Student: The target is the phosphocarrier protein HPr from Bacillota: MIKKELKITNDMGLHARPAAIFIQHANKYKSNILISKENSTVNAKSIMGVMALSVGNGDEIVLKADGEDEKEAMDDLMNLLEEGLAKLS

The starting antibody Fv, numbered sequentially along each chain, is: VH: QVQLQQSGPRLVRPSQTLSLTCAISGDSITSGASGDSWIRQSPSRGLEWLGRTDVRKGKRNYYAVSVKSRITVNPDTSRNQFTLQLNSVTPEDTALYYCARYVQDPDTLVESFYWGQGTLVTVSS VL: QSALTQPASVSGSPGQSITISCTGTSSDVGAGFIVSWYQQHPDKAPKVLLYDVTNRPSGVSSRFSGSKSGNTASLTISGLQAEDQADYHCSSITLDMLEVFGGGTKLTVL

The two are predicted to dock like this:
């Protein structure tokens, strides 16, 4: 199980197209992937859950990956959250 | 047990504002990761999603393009309810209106879906 | 016009399996987001049968199953029963995070 913390810096956070792309990436992996903000945790593969978490610019989140491809999943999602989402819109 | 109870007028005149309320019992509107929506249904258009809101910091409201200029969905945490306001209604806004709530439990991650009983609203002079 | 295309009606006999299609675009159904299915009996609110294409909420029979290929999602009802006679709706989330519904399908059990 790998756990990473980060601060969301893209203007839209995990809403609209950034959220769509994040969830598509999370769904590529077999690992269980959880995303947390404050006292709420959701399945990172659930679009309804990610939308309901309401992650915005400046929010601090925790990402957890647990499974056979947890390292690949974490590397991909962290790169996306730190760099890739800013390039999408 | 979670229930959604709708209230509001059954008849609204053209050009007025349609206001509906959805009261939540058996759960707090602030609990878990949640989303609160309005959907309407008519014979000619079927089910039509109108919009979604939540009470969380950093929330965004999403509204259907067809009503975006006229719609507001607001939470009311003090009354444990959320509302629909649709401005400048026409007879084409005549429909059966539903509220709906999505919740994911933060500990178990169980996803739950709730619908109100429906309110038939007629827009006519 | 609804954003998602469903057949207006389908019919089947008790014990048969039937499939209802829901066709959208690459920006909704084809994007791999939530595809949900709802059952609606007369004078009742819709009830969620499936979410995220294949997931059943607690209390929904395993006779209901879902799949998706390309821009088309499918609801399959196996072992058709009289109480399955209802309207069936699909929905999807677009890339702009908006929800869209199909036109609905009336299932008649003969």
């Amino acid at each position: 199980m790998i756990k990473k913390e980060l601060k969301i810096t893209n203007d839209m956070g995990l809403h609209a197209r950034p959220a769509a792309i994040f969830i598509q990436h999370a769904n590529k992996y077999k690992s269980n992937i959880l995303i947390s903000k404050e006292n709420s945790t959701v399945n990172a593969k659930s679009i309804m859950g990610v939308m309901a978490l309401s992650v915005g610019n400046g929010d601090e989140i925790v990402l957890k990956a647990d499974g056979e491809d947890e390292k690949e999943a974490m590397d991909d999602l962290m790169n996306l959250l730190e760099e890739g989402l800013a390039k999408l819109s | 047990q979670v229930q959604l109870q709708q209230s509001g007028p059954r008849l609204v005149r053209p050009s007025q504002t349609l206001s509906l309320t959805c009261a939540i019992s058996g759960d707090s509107i602030t609990s878990g990761a949640s989303g609160d929506s309005w959907i309407r249904q008519s014979p000619s258009r079927g089910l039509e999603w109108l919009g979604r809101t939540d009470v969380r910091k950093g929330k965004r409201n999403y509204y259907a393009v067809s009503v975006k200029s006229r719609i507001t969905v607001n939470p009311d945490t003090s009354r444990n309810q959320f509302t629909l306001q649709l401005n400048s209604v026409t007879p084409e806004d005549t429909a059966l209106y539903y509220c709906a709530r999505y919740v994911q439990d933060p500990d178990t991650l169980v996803e739950s879906f709730y619908w109100g009983q429906g309110t038939l609203v007629t827009v006519s002079s | 016009q609804s954003a998602l295309t469903q057949p207006a009606s389908v019919s089947g006999s008790p014990g048969q399996s039937i499939t209802i299609s829901c066709t959208g675009t690459s920006s909704d159904v084809g994007a791999g987001f939530i595809v949900s299915w709802y059952q609606q009996h007369p004078d009742k609110a819709p009830k969620v049968l499936l979410y995220d294409v294949t997931n059943r909420p607690s209390g929904v029979s395993s006779r209901f199953s879902g799949s998706k290929s390309g821009n088309t999602a499918s609801l399959t009802i196996s072992g058709l029963q009289a109480e399955d006679q209802a309207d069936y709706h699909c929905s999807s989330i677009t890339l702009d995070m908006l929800e869209v519904f199909g036109g609905g399908t009336k299932l008649t059990v003969l």

Tutor: Every structure and binding outcome here is a computed prediction, not a measurement.

Student: What happens to affinity with S to P at position 34 of VH?

Tutor: Predicted affinity falls. In the template, our best design so far, this CDR-H1 serine only grazes HPr A52. The mutant has no reliable pose, but proline may constrain the loop unfavorably.

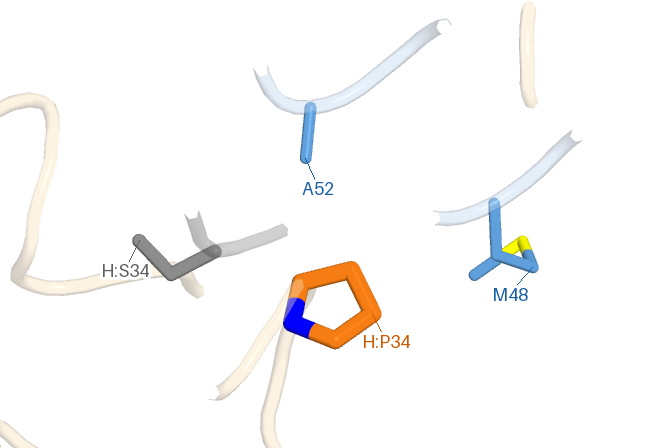
VH S to P at position 34 near HPr M48 and A52, with the old side chain gray, the new one orange and target residues blue. These views use one predicted model apiece and draw its polar contacts as dashes; the discussion ignores those that don't recur across predictions.

Student: Does S to D at the same position leave HPr bound more firmly?

Tutor: No, far less firmly, by prediction. The slight touch on HPr A52 gives way to an uncertain pose. Perhaps a charge is unwelcome beside that nonpolar residue.

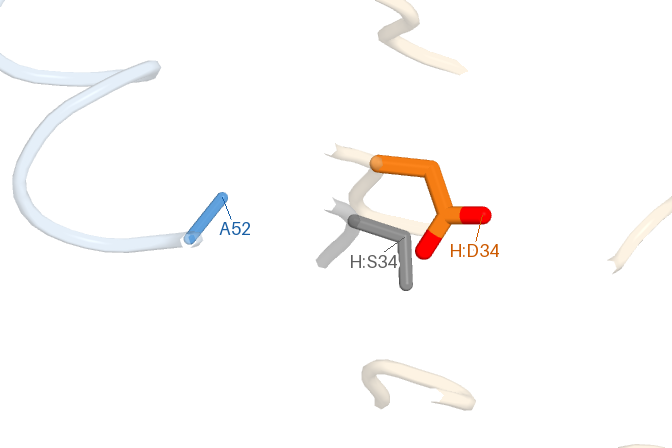
VH S to D at position 34, beside HPr A52.

Student: Is A to Y at position 31 of VL neutral?

Tutor: Yes, it is predicted to be. This CDR-L1 residue hydrogen-bonds to HPr Q24 through its backbone either way. The ring adds packing on Q24 and CDR-L3 gains contacts, but VL F33 loses HPr A20 and I47. The template keeps alanine.

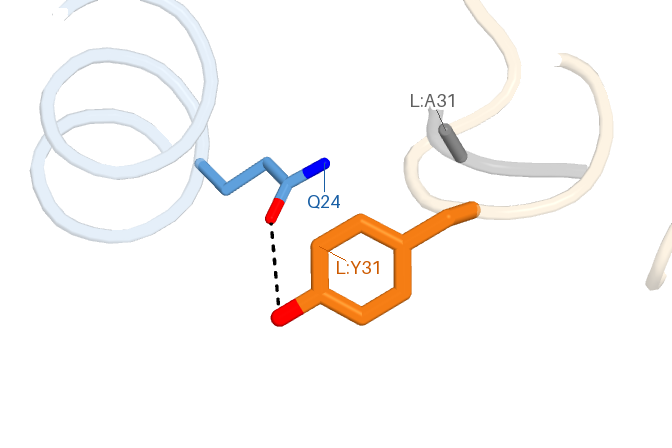
VL A to Y at position 31, beside HPr Q24.

Student: Do VH R to N at position 56, VH Y to L at position 102 and VL I to N at position 34 together make the binder less effective?

Tutor: Yes, predicted binding weakens, with no dependable pose. In the template, R56 hydrogen-bonds to HPr S40, Y102 covers HPr M48, G49 and A52, and I34 meets HPr I47 and M48. Any of the substitutions could be responsible.

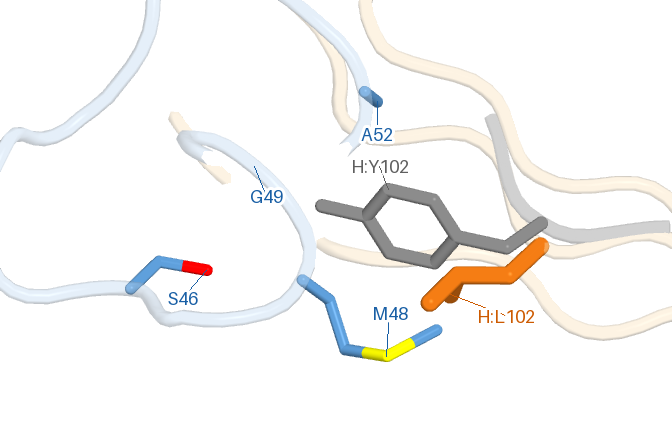
VH Y to L at position 102, overlaid on the template's pose near HPr M48, G49 and A52.

Student: Is binding preserved with E to Y at position 111 of VH?

Tutor: Yes, essentially preserved in the model. This CDR-H3 residue trades a hydrogen bond to HPr S46 for packing against M48. VL D52 picks up S46, while VH Y102 and Q104 lose bonds to HPr's backbone. These effects seem to cancel, and glutamate stays.

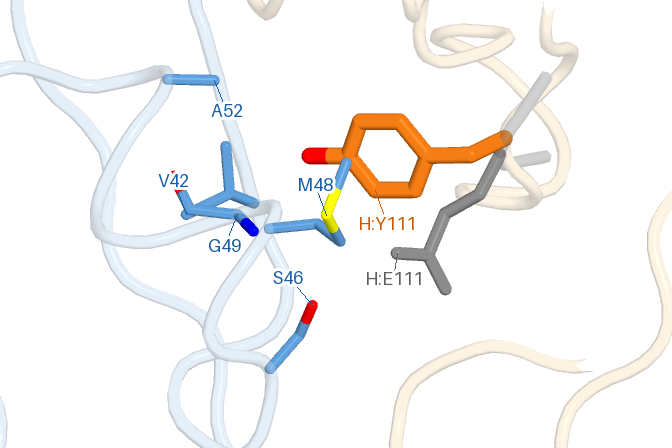
VH E to Y at position 111, near HPr S46 and M48.

Student: How does affinity respond to VH E to D at position 111, with VL F to M at position 33 and D to G at position 52?

Tutor: Predicted affinity falls sharply, and no clear pose emerges. The template's E111 bonds to HPr S46, its F33 rests on HPr A20, Q24 and I47, and its D52 brushes HPr S46 and I47. This mutant cannot separate their contributions.

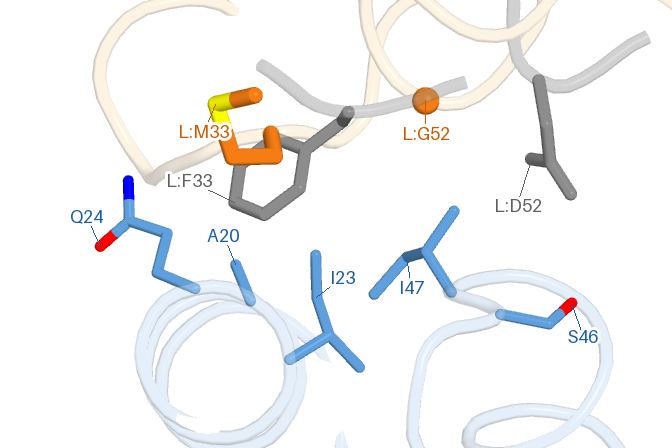
VL F to M at position 33 and D to G at position 52, near HPr A20, Q24, S46 and I47.

Student: I'm curious whether F to N at position 33 of VL holds HPr more firmly.

Tutor: No, less firmly in the prediction, which leaves the pose unsettled. A small polar amide probably cannot replace this CDR-L1 ring across HPr's helical residues A20, Q24 and I47.

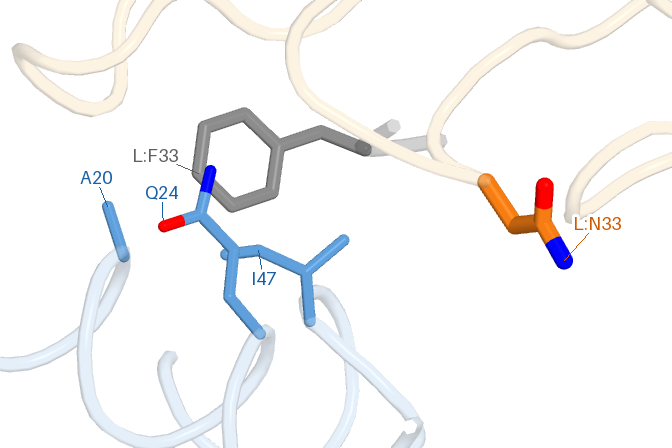
VL F to N at position 33, overlaid on the template's pose near HPr A20, Q24 and I47.

Student: In VH, is it neutral to combine S to M at position 34, K to T at position 59 and L to S at position 109?

Tutor: No, it's predicted to be highly detrimental. The template's K59 has no steady contact, but its L109 lies against HPr strand residues L34, T41 and V42. Losing that packing could hurt, as could replacing VH S34. No trustworthy pose is available to help decide.

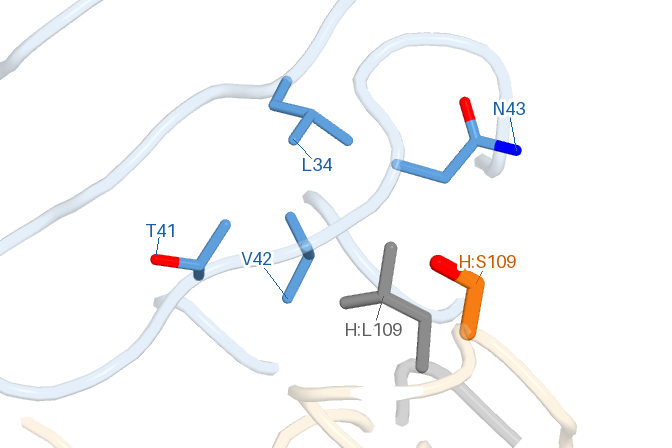
VH L to S at position 109, overlaid on the template's pose near HPr L34, T41 and V42.

Student: Does VH E to D at position 111 alone render the binder less effective?

Tutor: Yes, less effective by prediction, with the pose in doubt. Aspartate keeps the charge but may be too short to reach HPr S46. Since tyrosine is tolerated, reach seems more important than charge.

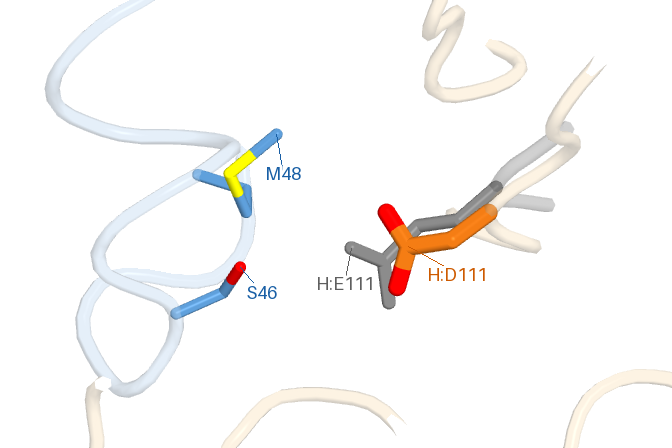
VH E to D at position 111, near HPr S46 and M48.

Student: Is binding preserved with S to A at position 34 of VH?

Tutor: No, predicted binding is greatly reduced, without a convincing pose. Serine's faint contact with HPr A52 doesn't explain this. Alanine is smaller, so crowding is unlikely; the hydroxyl, also missing from proline and aspartate, may support the loop.

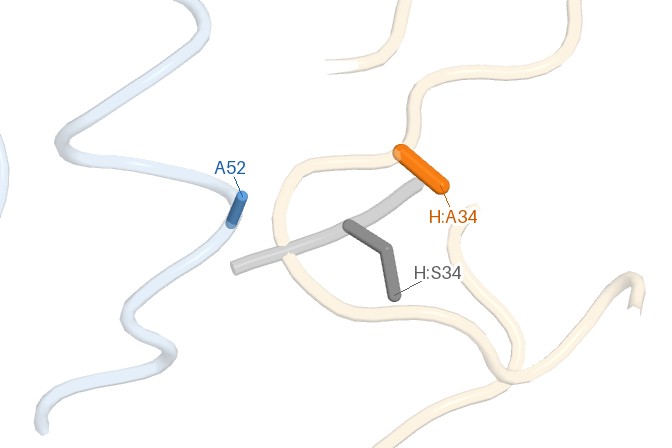
VH S to A at position 34, beside HPr A52.

Student: What happens to affinity with I to F at position 34 of VL?

Tutor: Predicted affinity rises, and this mutant becomes the template. Both side chains reach from CDR-L1 to HPr I47 and M48, but the ring may cover that hydrophobic patch better. VH also gains contacts with HPr M12, H15 and A16.

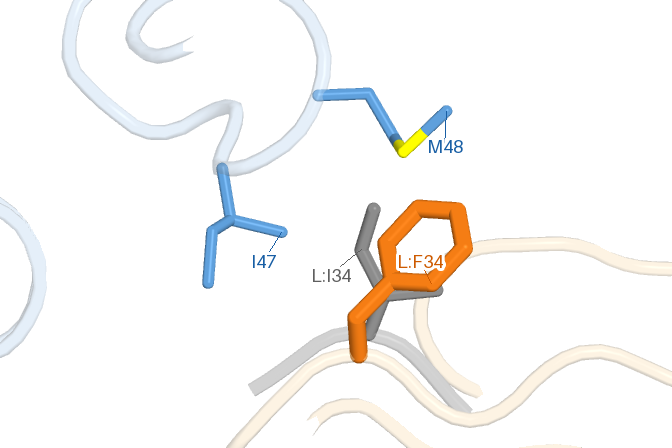
VL I to F at position 34, beside HPr I47 and M48.

Student: Is HPr bound more firmly with Q to W at position 104 of VH?

Tutor: No, much less firmly in the model. This CDR-H3 glutamine lies against HPr V42 and hydrogen-bonds to the backbone of N43. The mutant's pose is unresolved, but tryptophan may be too bulky for that arrangement.

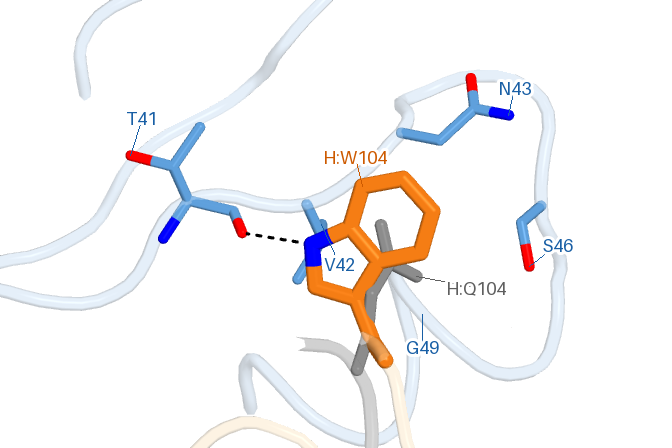
VH Q to W at position 104, near HPr V42 and N43.

Student: Is P to T at position 106 of VH neutral?

Tutor: No, it's predicted to be strongly beneficial, and it joins the template. Proline in CDR-H3 only skims HPr N39 and T41. Threonine settles against S40 and T41 and hydrogen-bonds to the T41 backbone. A small polar residue plausibly suits this strand, since proline cannot donate a hydrogen bond.

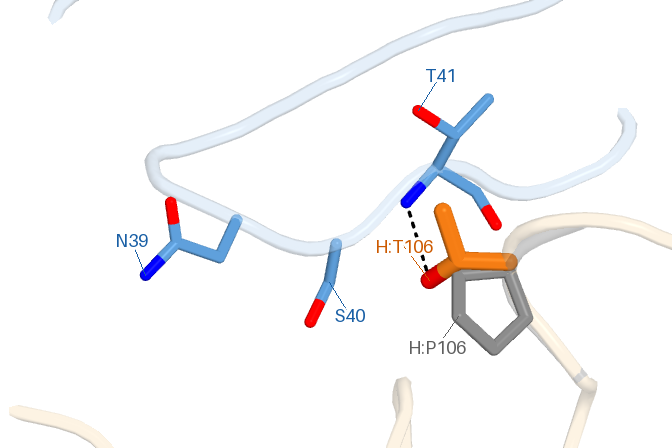
VH P to T at position 106, near HPr N39, S40 and T41.

Student: In VH, do A to N at position 33, S to Y at position 34 and R to M at position 60 make the binder less effective?

Tutor: Yes, far less effective, as modelled. Position 33 loses HPr A52 and L53, and position 60 loses HPr D11, M12 and H15. The tyrosine reaches HPr M48 and G49, but the pose shifts, and CDR-H2 loses hydrogen bonds to HPr S40 and S54. No single substitution can be blamed.

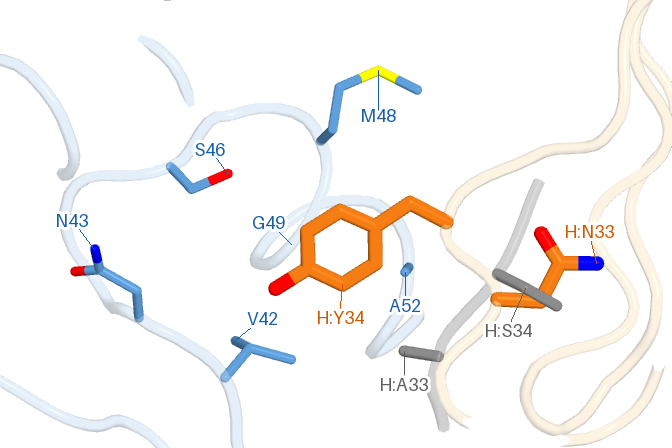
VH A to N at position 33 and S to Y at position 34 near HPr M48, G49 and A52, with the template overlaid on the new pose.

Student: Is binding preserved with L to F at position 109 of VH?

Tutor: No, predicted binding drops steeply. The ring touches HPr L34, T41 and V42 just as leucine does, yet VH A33 and R56 lose HPr L53, and VH D54 loses its bond to HPr S54. Extra bulk in CDR-H3 may displace the other loops.

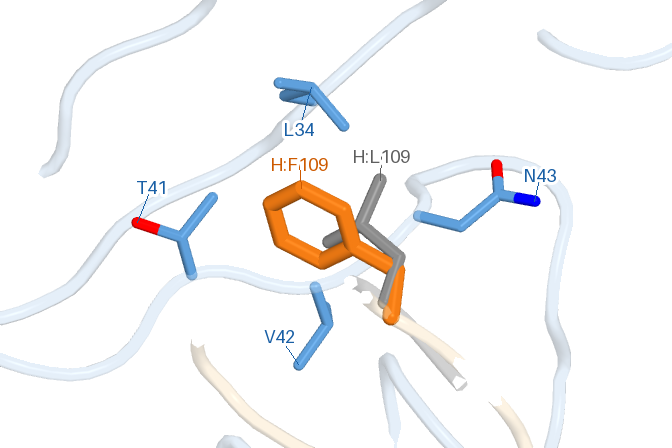
VH L to F at position 109, near HPr L34, T41 and V42.

Student: What happens to affinity with VH G to L at position 35, VH D to N at position 54 and VL M to L at position 97?

Tutor: Predicted affinity rises, and all three enter the template. Where glycine hardly reaches HPr A52, VH L35 nestles against M48, M51 and A52. VH N54 gives up the bond to HPr S54, which the VH K57 backbone now engages. In CDR-L3, L97 exchanges HPr A20 for H15, keeping A16, I47 and M51. Added hydrophobic packing may help, but the credit belongs to the set.

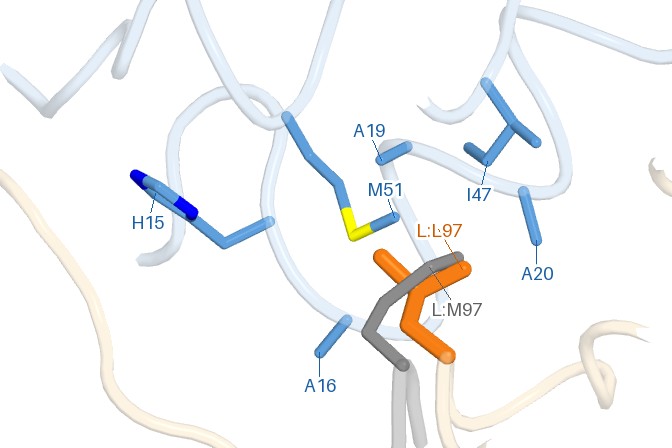
VL M to L at position 97, near HPr H15, A16, I47 and M51.

Student: Does A to V at position 33 of VH leave HPr bound more firmly?

Tutor: No, about as firmly, by prediction, so alanine stays. Valine adds HPr V42 and L53 to the A52 contact. However, VH T106 loses packing on HPr T41, and VH R56 approaches the similarly charged HPr K37, possibly offsetting the gains.

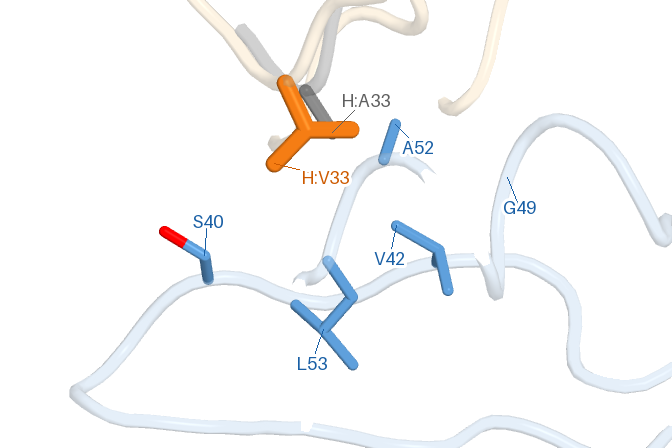
VH A to V at position 33, near HPr V42, A52 and L53.

Student: Which design is best overall?

Tutor: The current template, predicted to bind far better than the start. It carries VH L35, N54 and T106 with VL F34 and L97: VH: QVQLQQSGPRLVRPSQTLSLTCAISGDSITSGASLDSWIRQSPSRGLEWLGRTNVRKGKRNYYAVSVKSRITVNPDTSRNQFTLQLNSVTPEDTALYYCARYVQDTDTLVESFYWGQGTLVTVSS VL: QSALTQPASVSGSPGQSITISCTGTSSDVGAGFFVSWYQQHPDKAPKVLLYDVTNRPSGVSSRFSGSKSGNTASLTISGLQAEDQADYHCSSITLDLLEVFGGGTKLTVL

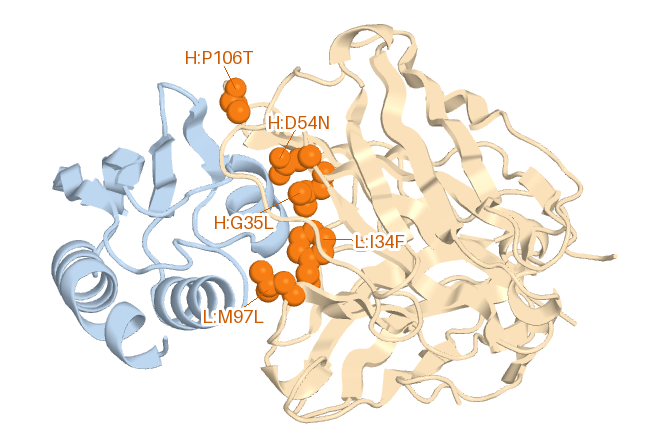
The final complex, with HPr pale blue, the binder pale orange and side chains that differ from the start as orange spheres.

Student: What does HPr want from a binder?

Tutor: The predictions favor hydrophobic cover for its helical patch of I47, M48, M51 and A52, using aromatics at VL 34 and VH 102 and leucines at VH 35 and VL 97. Another ring, VL F33, covers HPr A20, I23 and Q24. Along HPr's strand from S40 to N43, they favor polar T106 and Q104 with aliphatic L109, all in VH. Around these, VH R56, Y62 and E111 hydrogen-bond to HPr S40, H15 and S46 respectively, and VL D96 forms a salt bridge with HPr R17.

They disfavor replacing VH S34, shortening VH E111, putting a small polar residue at VL 33, or placing bulky aromatics at VH 104 or 109.